A nanobody against 5-carboxymethyl-2-hydroxymuconate Delta-isomerase

The starting design is a nanobody that lies across two helical stretches and an adjoining loop of 5-carboxymethyl-2-hydroxymuconate Delta-isomerase from Neisseria sp. 3986. All structures here are models, and every effect on binding is predicted rather than measured.

Target sequence: MPHLMVEISAGLAVDETKLLADLAQALYDSGEFVLGDIKSRLYRADVSLVGTGGGGQDFIAVRLLLLAGRTDAVKQALAQAVLAVLGGLPFDCKPQYSVEVVELSPLYRKA

Starting nanobody: QVQLVESGGGLVQAGGSLRLSCAASGFTFSRIFMYWYRQAPGKEREWVAAINRDGRIREYADSVKGRFTISRDNAKNTVYLQMNSLKPEDTAVYYCYVIPGGSYWGQGTQVTVSA

Predicted starting complex, target first:
């Protein structure tokens, strides 16, 4: 049941559907998830700025929302798999990448 | 049962090279991300490298980038770590790691780099 949330800077040129598919594949390749349980979405900022904005810098920020109970080592391995996919993307001007693993509240419910 | 067995560690002078191997069993090796970690004396275990199922995506910790190369042979269920230009700060126990349905570490192999 992971939620994969991808936020990108306003001007970043990327194949959005392929990016989501590649990230979902990496999560599935961890062996931690059923493929159909991975729910992915991408948000493009309407307006974005890195620092004071002088450099034209882009970013990709990924949040992976998981049920609680996994160890820090498992969560780190998942974050590293996501970073590996991002690091392999063929950009001329490399975006800044970040990955955060967030445990869902024990009040989380699904239907 | 997941099993990971590392080998290839040893004593080497600074500037030297070693190649570590990790033989894996008990899961579908060819589908799974594999990792190397290391633990220096008195320090926390730290991530070193990751490799995706077919080896086309590889990532490294900044401290080893350009010196270490992760690779895999899916026919032999083995992941490798080629370590070049070794430094005394690379001295650690090196662990193979995988997470299918849990957290699974190998026994580790000692690498000692003398000045």
């Amino acid at each position: 049941m992971p939620h994969l949330m991808v936020e990108i800077s306003a001007g970043l040129a990327v194949d959005e559907t392929k990016l989501l598919a590649d990230l979902a594949q990496a999560l599935y390749d961890s062996g931690e998830f059923v493929l159909g349980d991975i729910k992915s979405r991408l948000y493009r900022a309407d307006v974005s700025l890195v620092g004071t904005g002088g450099g034209g810098q882009d970013f990709i920020a990924v949040r992976l929302l998981l049920l609680a109970g996994r160890t820090d080592a498992v969560k780190q391995a998942l974050a590293q798999a996501v970073l590996a996919v991002l690091g392999g993307l063929p950009f001329d001007c490399k975006p800044q990448y970040s990955v955060e693993v967030v445990e869902l509240s024990p009040l989380y419910r699904k239907a | 049962q997941v099993q990971l067995v590392e080998s290839g560690g040893g004593l080497v002078q600074a500037g030297g090279s070693l190649r570590l191997s990790c033989a894996a069993s008990g899961f579908t090796f060819s589908r799974i991300f594999m990792y190397w970690y290391r633990q220096a004396p008195g320090k926390e275990r730290e991530w070193v490298a990751a490799i995706n199922r077919d080896g086309r995506i590889r990532e490294y910790a900044d401290s080893v980038k350009g010196r270490f190369t992760i690779s895999r042979d899916n026919a032999k269920n083995t992941v490798y770590l080629q370590m070049n230009s070794l430094k005394p700060e690379d001295t650690a126990v090196y662990y193979c790691y995988v997470i299918p349905g849990g957290s699974y570490w190998g026994q580790g192999t000692q690498v000692t780099v003398s000045a």

Numbering runs sequentially along each chain, without an antibody scheme. One target helix presents small hydrophobic residues, including A73, A77, A81, A84 and V85, which the binder covers with Y97, Y35, F33 and I57. Binder framework residues Y37 and W47 meet Q76 and Q80 on the same helix. Alongside, binder R31 and R53 engage target Y28 and D29, while CDR3 rests against the target loop bearing E32. This design is the first lead, and each mutant is made from and compared with the current lead.

The first mutant changes R to T at position 31 and I to L at position 99. R31 lies against target Y28 and hydrogen bonds to its backbone, and I99 sits among target S30, E32, V74, A77 and L78. The pair is computed to be strongly unfavorable. No reliable bound arrangement emerges, and either substitution could be responsible.

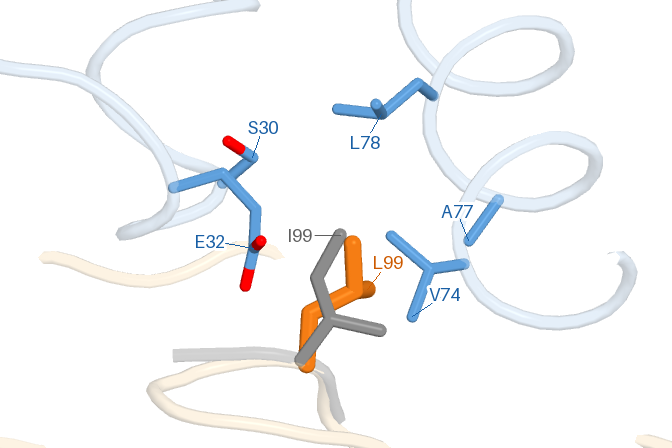
I to L at position 99 is shown near target S30, E32, V74, A77 and L78, with the old side chain gray, the new one orange and target residues blue. Here and below, any dashes link polar atoms that lie close in one sampled model; the text goes by what most predictions agree on, which may be fewer bonds.

Next, R to Y at position 53 accompanies P to V at position 100. R53 forms a salt bridge with target D29, whereas P100 only grazes target S30, G31 and E32. The computed effect is very unfavorable, with the binder's placement left uncertain. Losing the positive charge may matter, as may losing proline's restraint on CDR3.

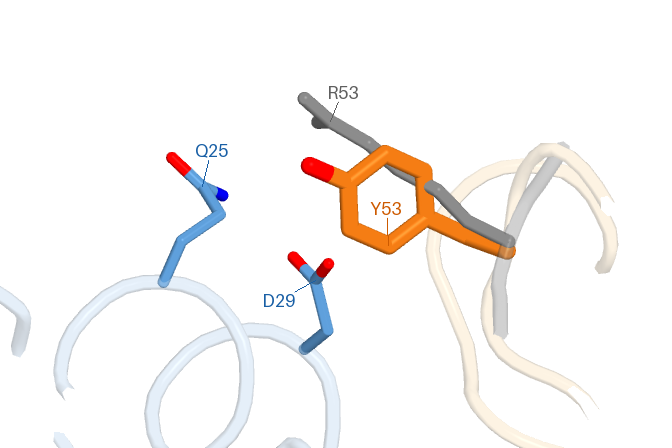
R to Y at position 53, overlaid on the earlier design's pose, appears beside target Q25 and D29.

Another mutant combines I to V at position 57 with P to L at position 100. I57 covers target A84 and V85, and P100 skirts the target loop. This too is computed to be strongly unfavorable. There are no dependable contacts to inspect, although valine's shorter reach and the loss of proline are both plausible causes.

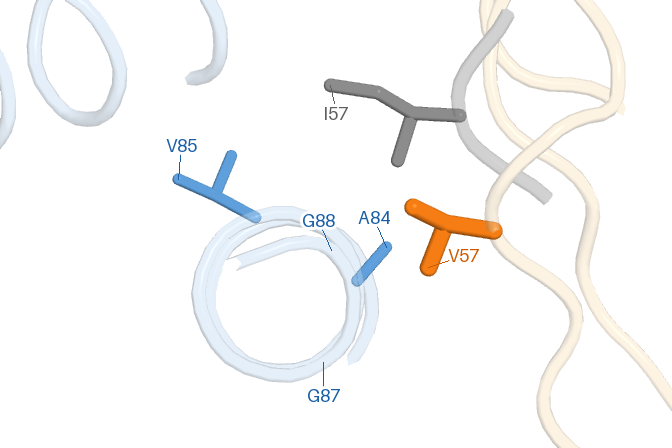
I to V at position 57 is shown with target A84, V85, G87 and G88.

F to S at position 33 is tried alone. F33 spans target A26, A81 and A84, and its backbone hydrogen bonds to that of target D29. Serine is computed to be highly unfavorable and leaves no well-defined complex. Alanines offer a low, nonpolar surface that a broad ring can cover, so the small polar replacement probably removes an anchor linking both helices.

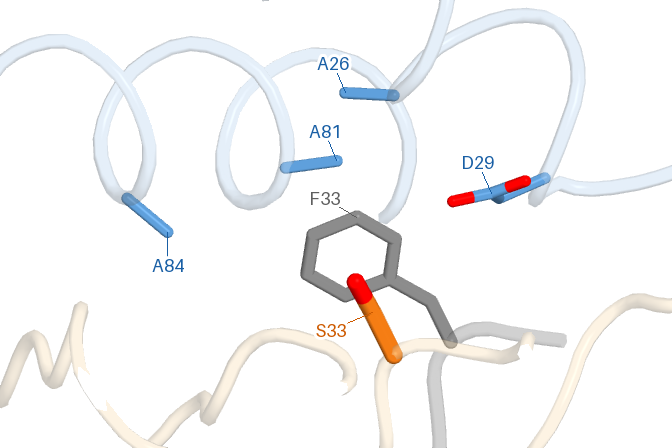
F to S at position 33 appears with target A26, D29, A81 and A84.

F to L at position 33 then comes with I to S at position 99, replacing the ring over those alanines and the side chain against target V74, A77 and L78. Together they are computed to be strongly unfavorable, and the docking is unresolved. Both reduce hydrophobic bulk, a likely cost, but whether leucine alone would serve is unknown.

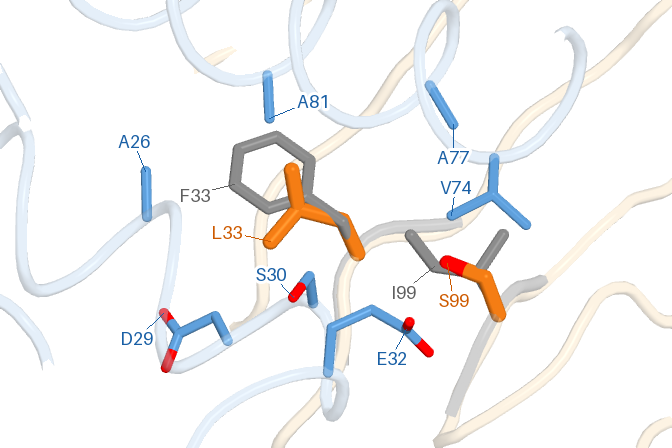
F to L at position 33 and I to S at position 99 are overlaid on the earlier pose, near target A26, D29, E32, V74 and A81.

The next substitutions are E to W at position 59 and Y to I at position 97. E59 touches target A84, while Y97 covers target A73 and A77 and hydrogen bonds to the V74 backbone. The computed result is very unfavorable, without a trustworthy pose. Isoleucine lacks tyrosine's ring and hydroxyl, and tryptophan may be too bulky for its site.

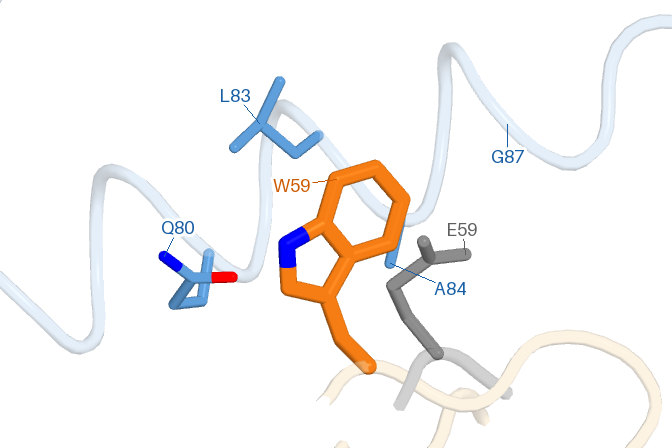
E to W at position 59 is shown beside target Q80, L83, A84 and G87.

I to T at position 32 is paired with G to Q at position 102. I32 brushes target D29, S30 and G31, and the G102 backbone hydrogen bonds to target E32. The mutant is computed to be strongly unfavorable. It cannot be placed with confidence, and the original contacts do not readily explain so large a loss.

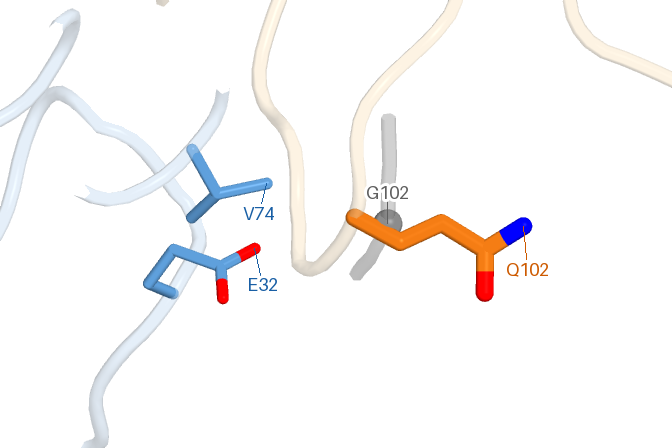
G to Q at position 102, overlaid on the earlier pose, appears with target E32 and V74.

F to K at position 33 and G to K at position 102 alter the ring on the target's alanines and the glycine bonded to target E32. The combination is computed to be highly unfavorable, again with no settled binding mode. Burying a charge among alanines is probably costly, though the two lysines cannot be judged separately.

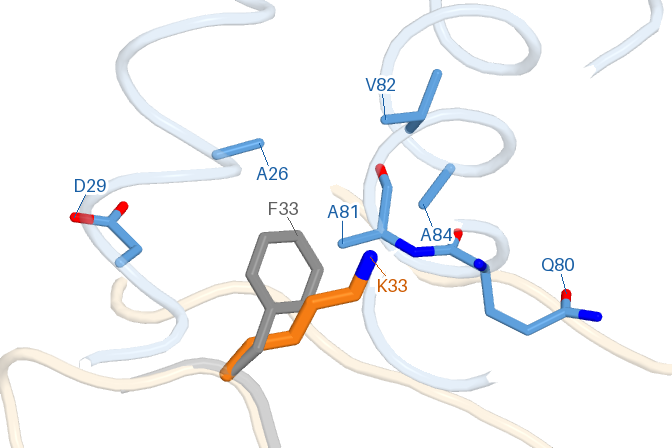
F to K at position 33, overlaid on the earlier pose, is shown near target A26, D29, A81 and A84.

In CDR2, R to K at position 53 joins I to L at position 57. R53 pairs with target D29, and I57 rests on target A84 and V85. This mutant is computed to be favorable and becomes the current lead. K53 keeps the salt bridge and also lies against D29, L57 retains the hydrophobic contacts, and binder W105 now reaches target A73. Preserving the chemistry while adjusting shape seems to improve the fit, although neither substitution can take sole credit.

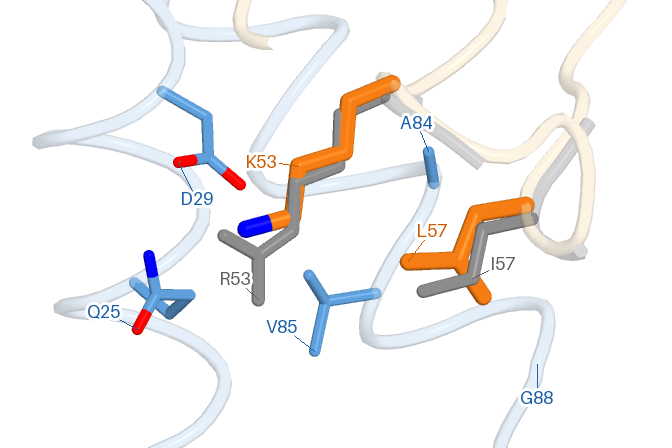
R to K at position 53 and I to L at position 57 appear with target Q25, D29, A84, V85 and G88.

Y to F at position 35 removes the hydroxyl from a residue that touches target A77 and hydrogen bonds to its backbone. The change is computed to be favorable and is carried forward. F35 still rests on A77; elsewhere, binder R31 gains a hydrogen bond to target Y28, and binder G101 loses one to target E32. The hydroxyl's bond may not have repaid the cost of removing it from water.

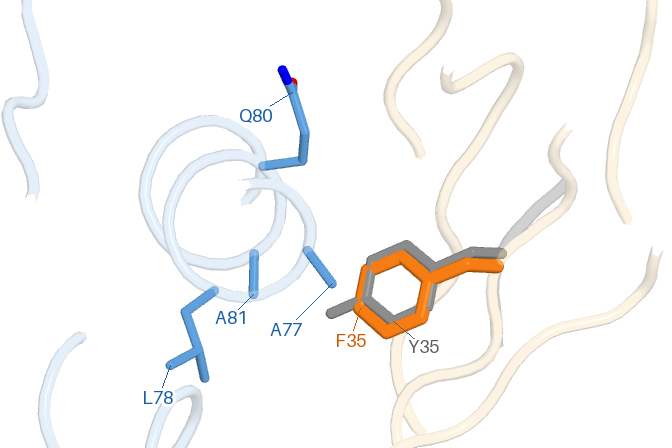
Y to F at position 35 is shown with target A77, L78, Q80 and A81.

I to L at position 32 comes with G to N at position 102. In the current lead, I32 barely reaches target D29, S30 and G31, and G102 only skims target E32. The computed effect is favorable, so both substitutions enter the lead. L32 remains peripheral and N102 makes no lasting target contact, but binder I99 gains packing against target E32 and A77. The benefit may be indirect, arising from how the loops settle.

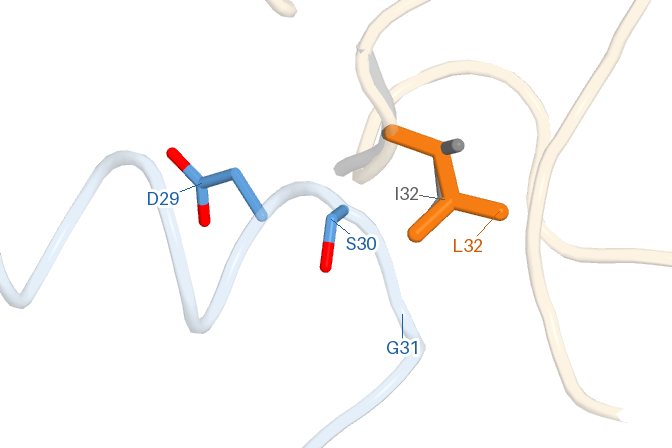
I to L at position 32 appears beside target D29, S30 and G31.

S to H at position 103 replaces a residue in glancing contact with target T71 and V74. It is computed to be roughly neutral, and the lead keeps serine. Histidine finds no steady partner, while binder Y37 gains contact with target A73 and binder Y97 loses contact with target A77. This side chain appears to contribute little.

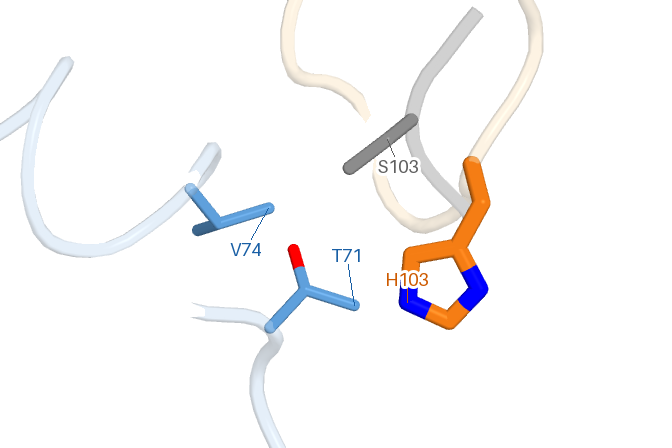
S to H at position 103 is shown near target T71 and V74.

F to N at position 35 exchanges the ring on target A77 for a small amide. Asparagine is computed to be strongly unfavorable. It scarcely reaches A77, and binder F33 and P100 lose their packing on target A84 and G31, respectively. Since phenylalanine also outperforms tyrosine, the site seems to prefer a large, wholly nonpolar side chain.

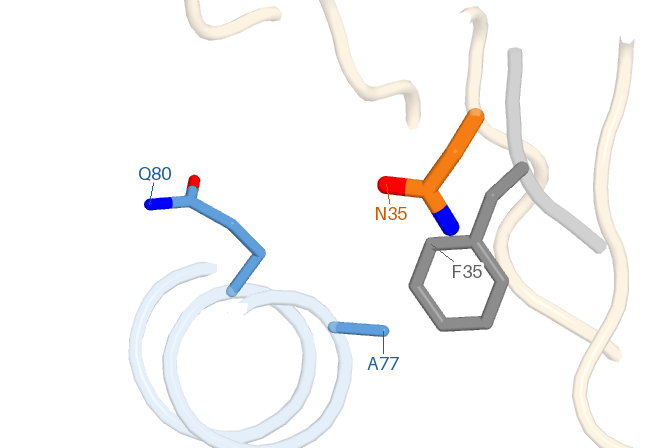
F to N at position 35 appears with target A77 and Q80.

R to K at position 31 is combined with L to F at position 57. R31 holds target Y28 through packing and a hydrogen bond to its backbone, and L57 covers target A84 and V85. The pair is computed to be unfavorable. K31 gives up Y28 and merely brushes target D29, whereas F57 keeps its neighbors and adds target G88. Losing Y28 is the more visible explanation, but the ring may also fit poorly.

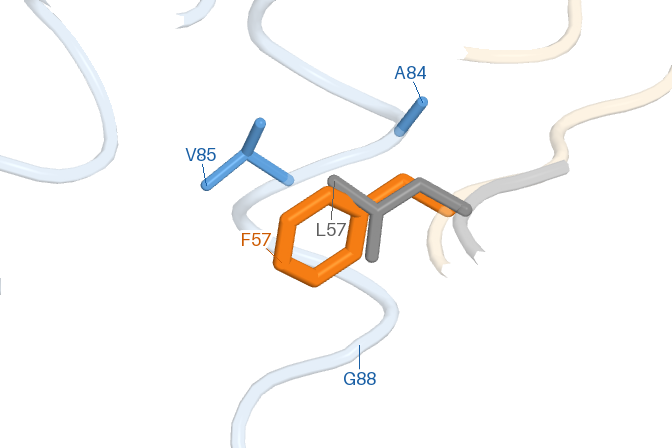
L to F at position 57 is shown with target A84, V85 and G88.

E to L at position 59 replaces an acidic residue lying against target A84. The computed outcome is unfavorable, even though leucine touches target Q80 and L83 as well as A84. The contacts do not explain the decline; glutamate may simply suit this location's polarity better.

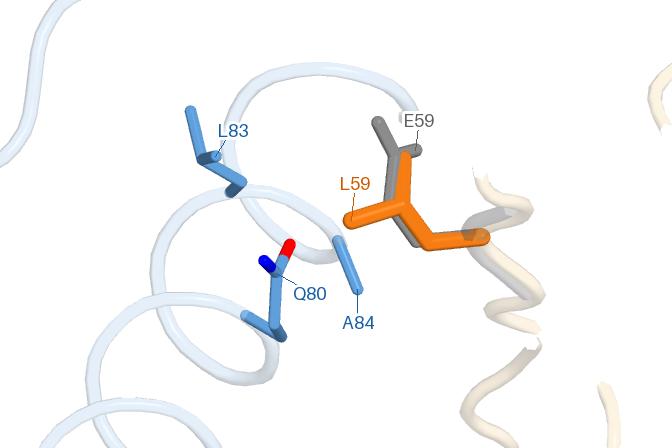
E to L at position 59 appears beside target Q80, L83 and A84.

I to M at position 99 changes the branched residue nestled among target S30, E32, V74, A77 and L78. Methionine is computed to be about neutral and is not adopted. It keeps all those partners except L78. Binder Y37 gains contact with target A73 and binder G101 a backbone hydrogen bond with target G31, while binder F33, Y97 and P100 each lose some packing. These shifts plausibly cancel.

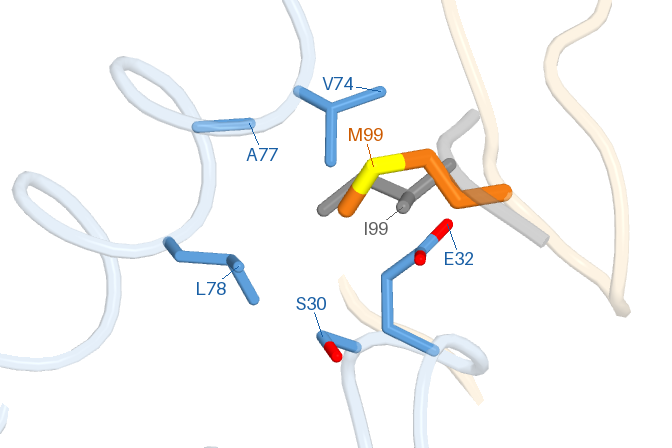
I to M at position 99 is shown among target S30, E32, V74, A77 and L78.

F to Y at position 35 and L to Y at position 57 alter the residues on target A77 and on target A84 and V85, respectively. The mutant is computed to be very unfavorable. Y35 touches A77 without its earlier hydrogen bond, Y57 trades V85 for target L83, and binder Y97 and P100 lose packing on target A77 and G31. The restored hydroxyl at position 35 probably contributes, and the larger residue at position 57 may add strain.

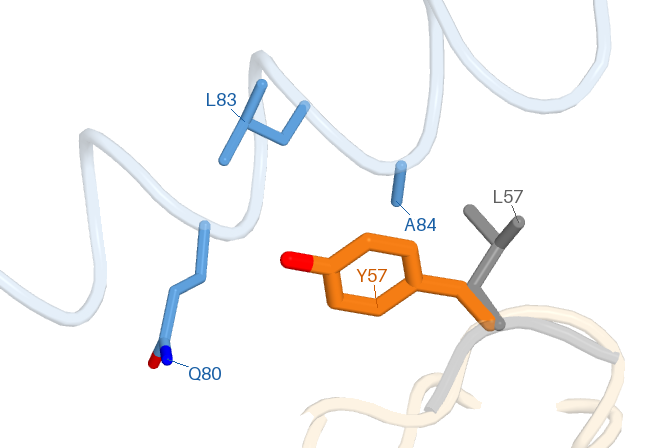
L to Y at position 57 appears with target Q80, L83 and A84, the old binder overlaid on the new pose.

I to V at position 99 removes one carbon from the side chain bridging target S30 and E32 to target V74, A77 and L78. Valine is computed to be unfavorable. It retains only E32, which suggests that reach matters here, since the longer methionine is tolerated.

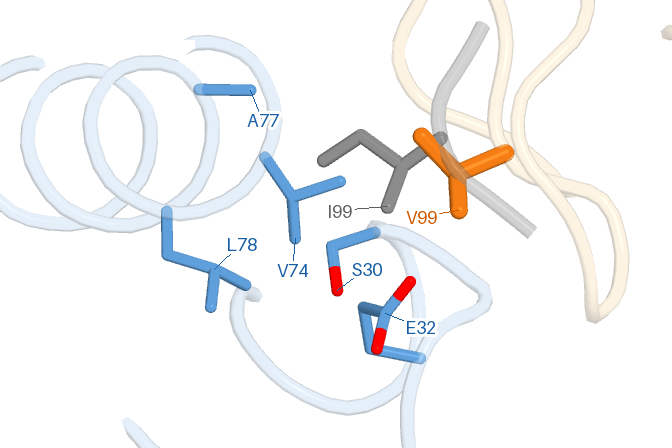
I to V at position 99 is shown among target S30, E32, V74, A77 and L78.

The best design overall carries L32, F35, K53, L57 and N102. It is computed to be far more favorable than the start, and its interface is modeled with confidence.

Final nanobody: QVQLVESGGGLVQAGGSLRLSCAASGFTFSRLFMFWYRQAPGKEREWVAAINKDGRLREYADSVKGRFTISRDNAKNTVYLQMNSLKPEDTAVYYCYVIPGNSYWGQGTQVTVSA

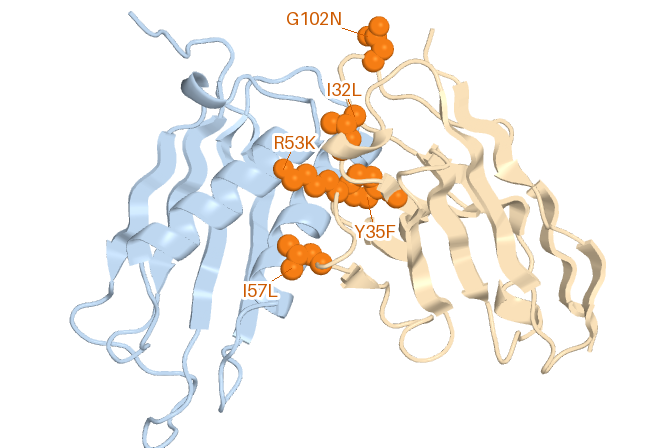
The whole final complex shows the target in pale blue and the binder in pale orange, with side chains that differ from the start as orange spheres.

Against this target, the predictions favor well-fitted nonpolar cover for the alanine-rich surface. The clearest preferences in the binder are phenylalanine at positions 33 and 35 and a hydrophobic residue with the reach of isoleucine or methionine at position 99. Around that core, glutamate is preferred to leucine at position 59. The favored design also has R31 on target Y28, K53 paired with target D29, L57 over target A84 and V85, and Y97 on target A73 and A77, with L32, P100 and N102 in the loops, though the evidence for these comes only from paired substitutions.

The predictions argue against small polar residues at positions 33 and 35 and against shortening position 99. Less directly, they discourage aromatic residues at position 57 and removing the charge at position 53 or the proline at position 100. They favor matching each side chain's size and polarity to its patch of the target over simply touching more of the surface.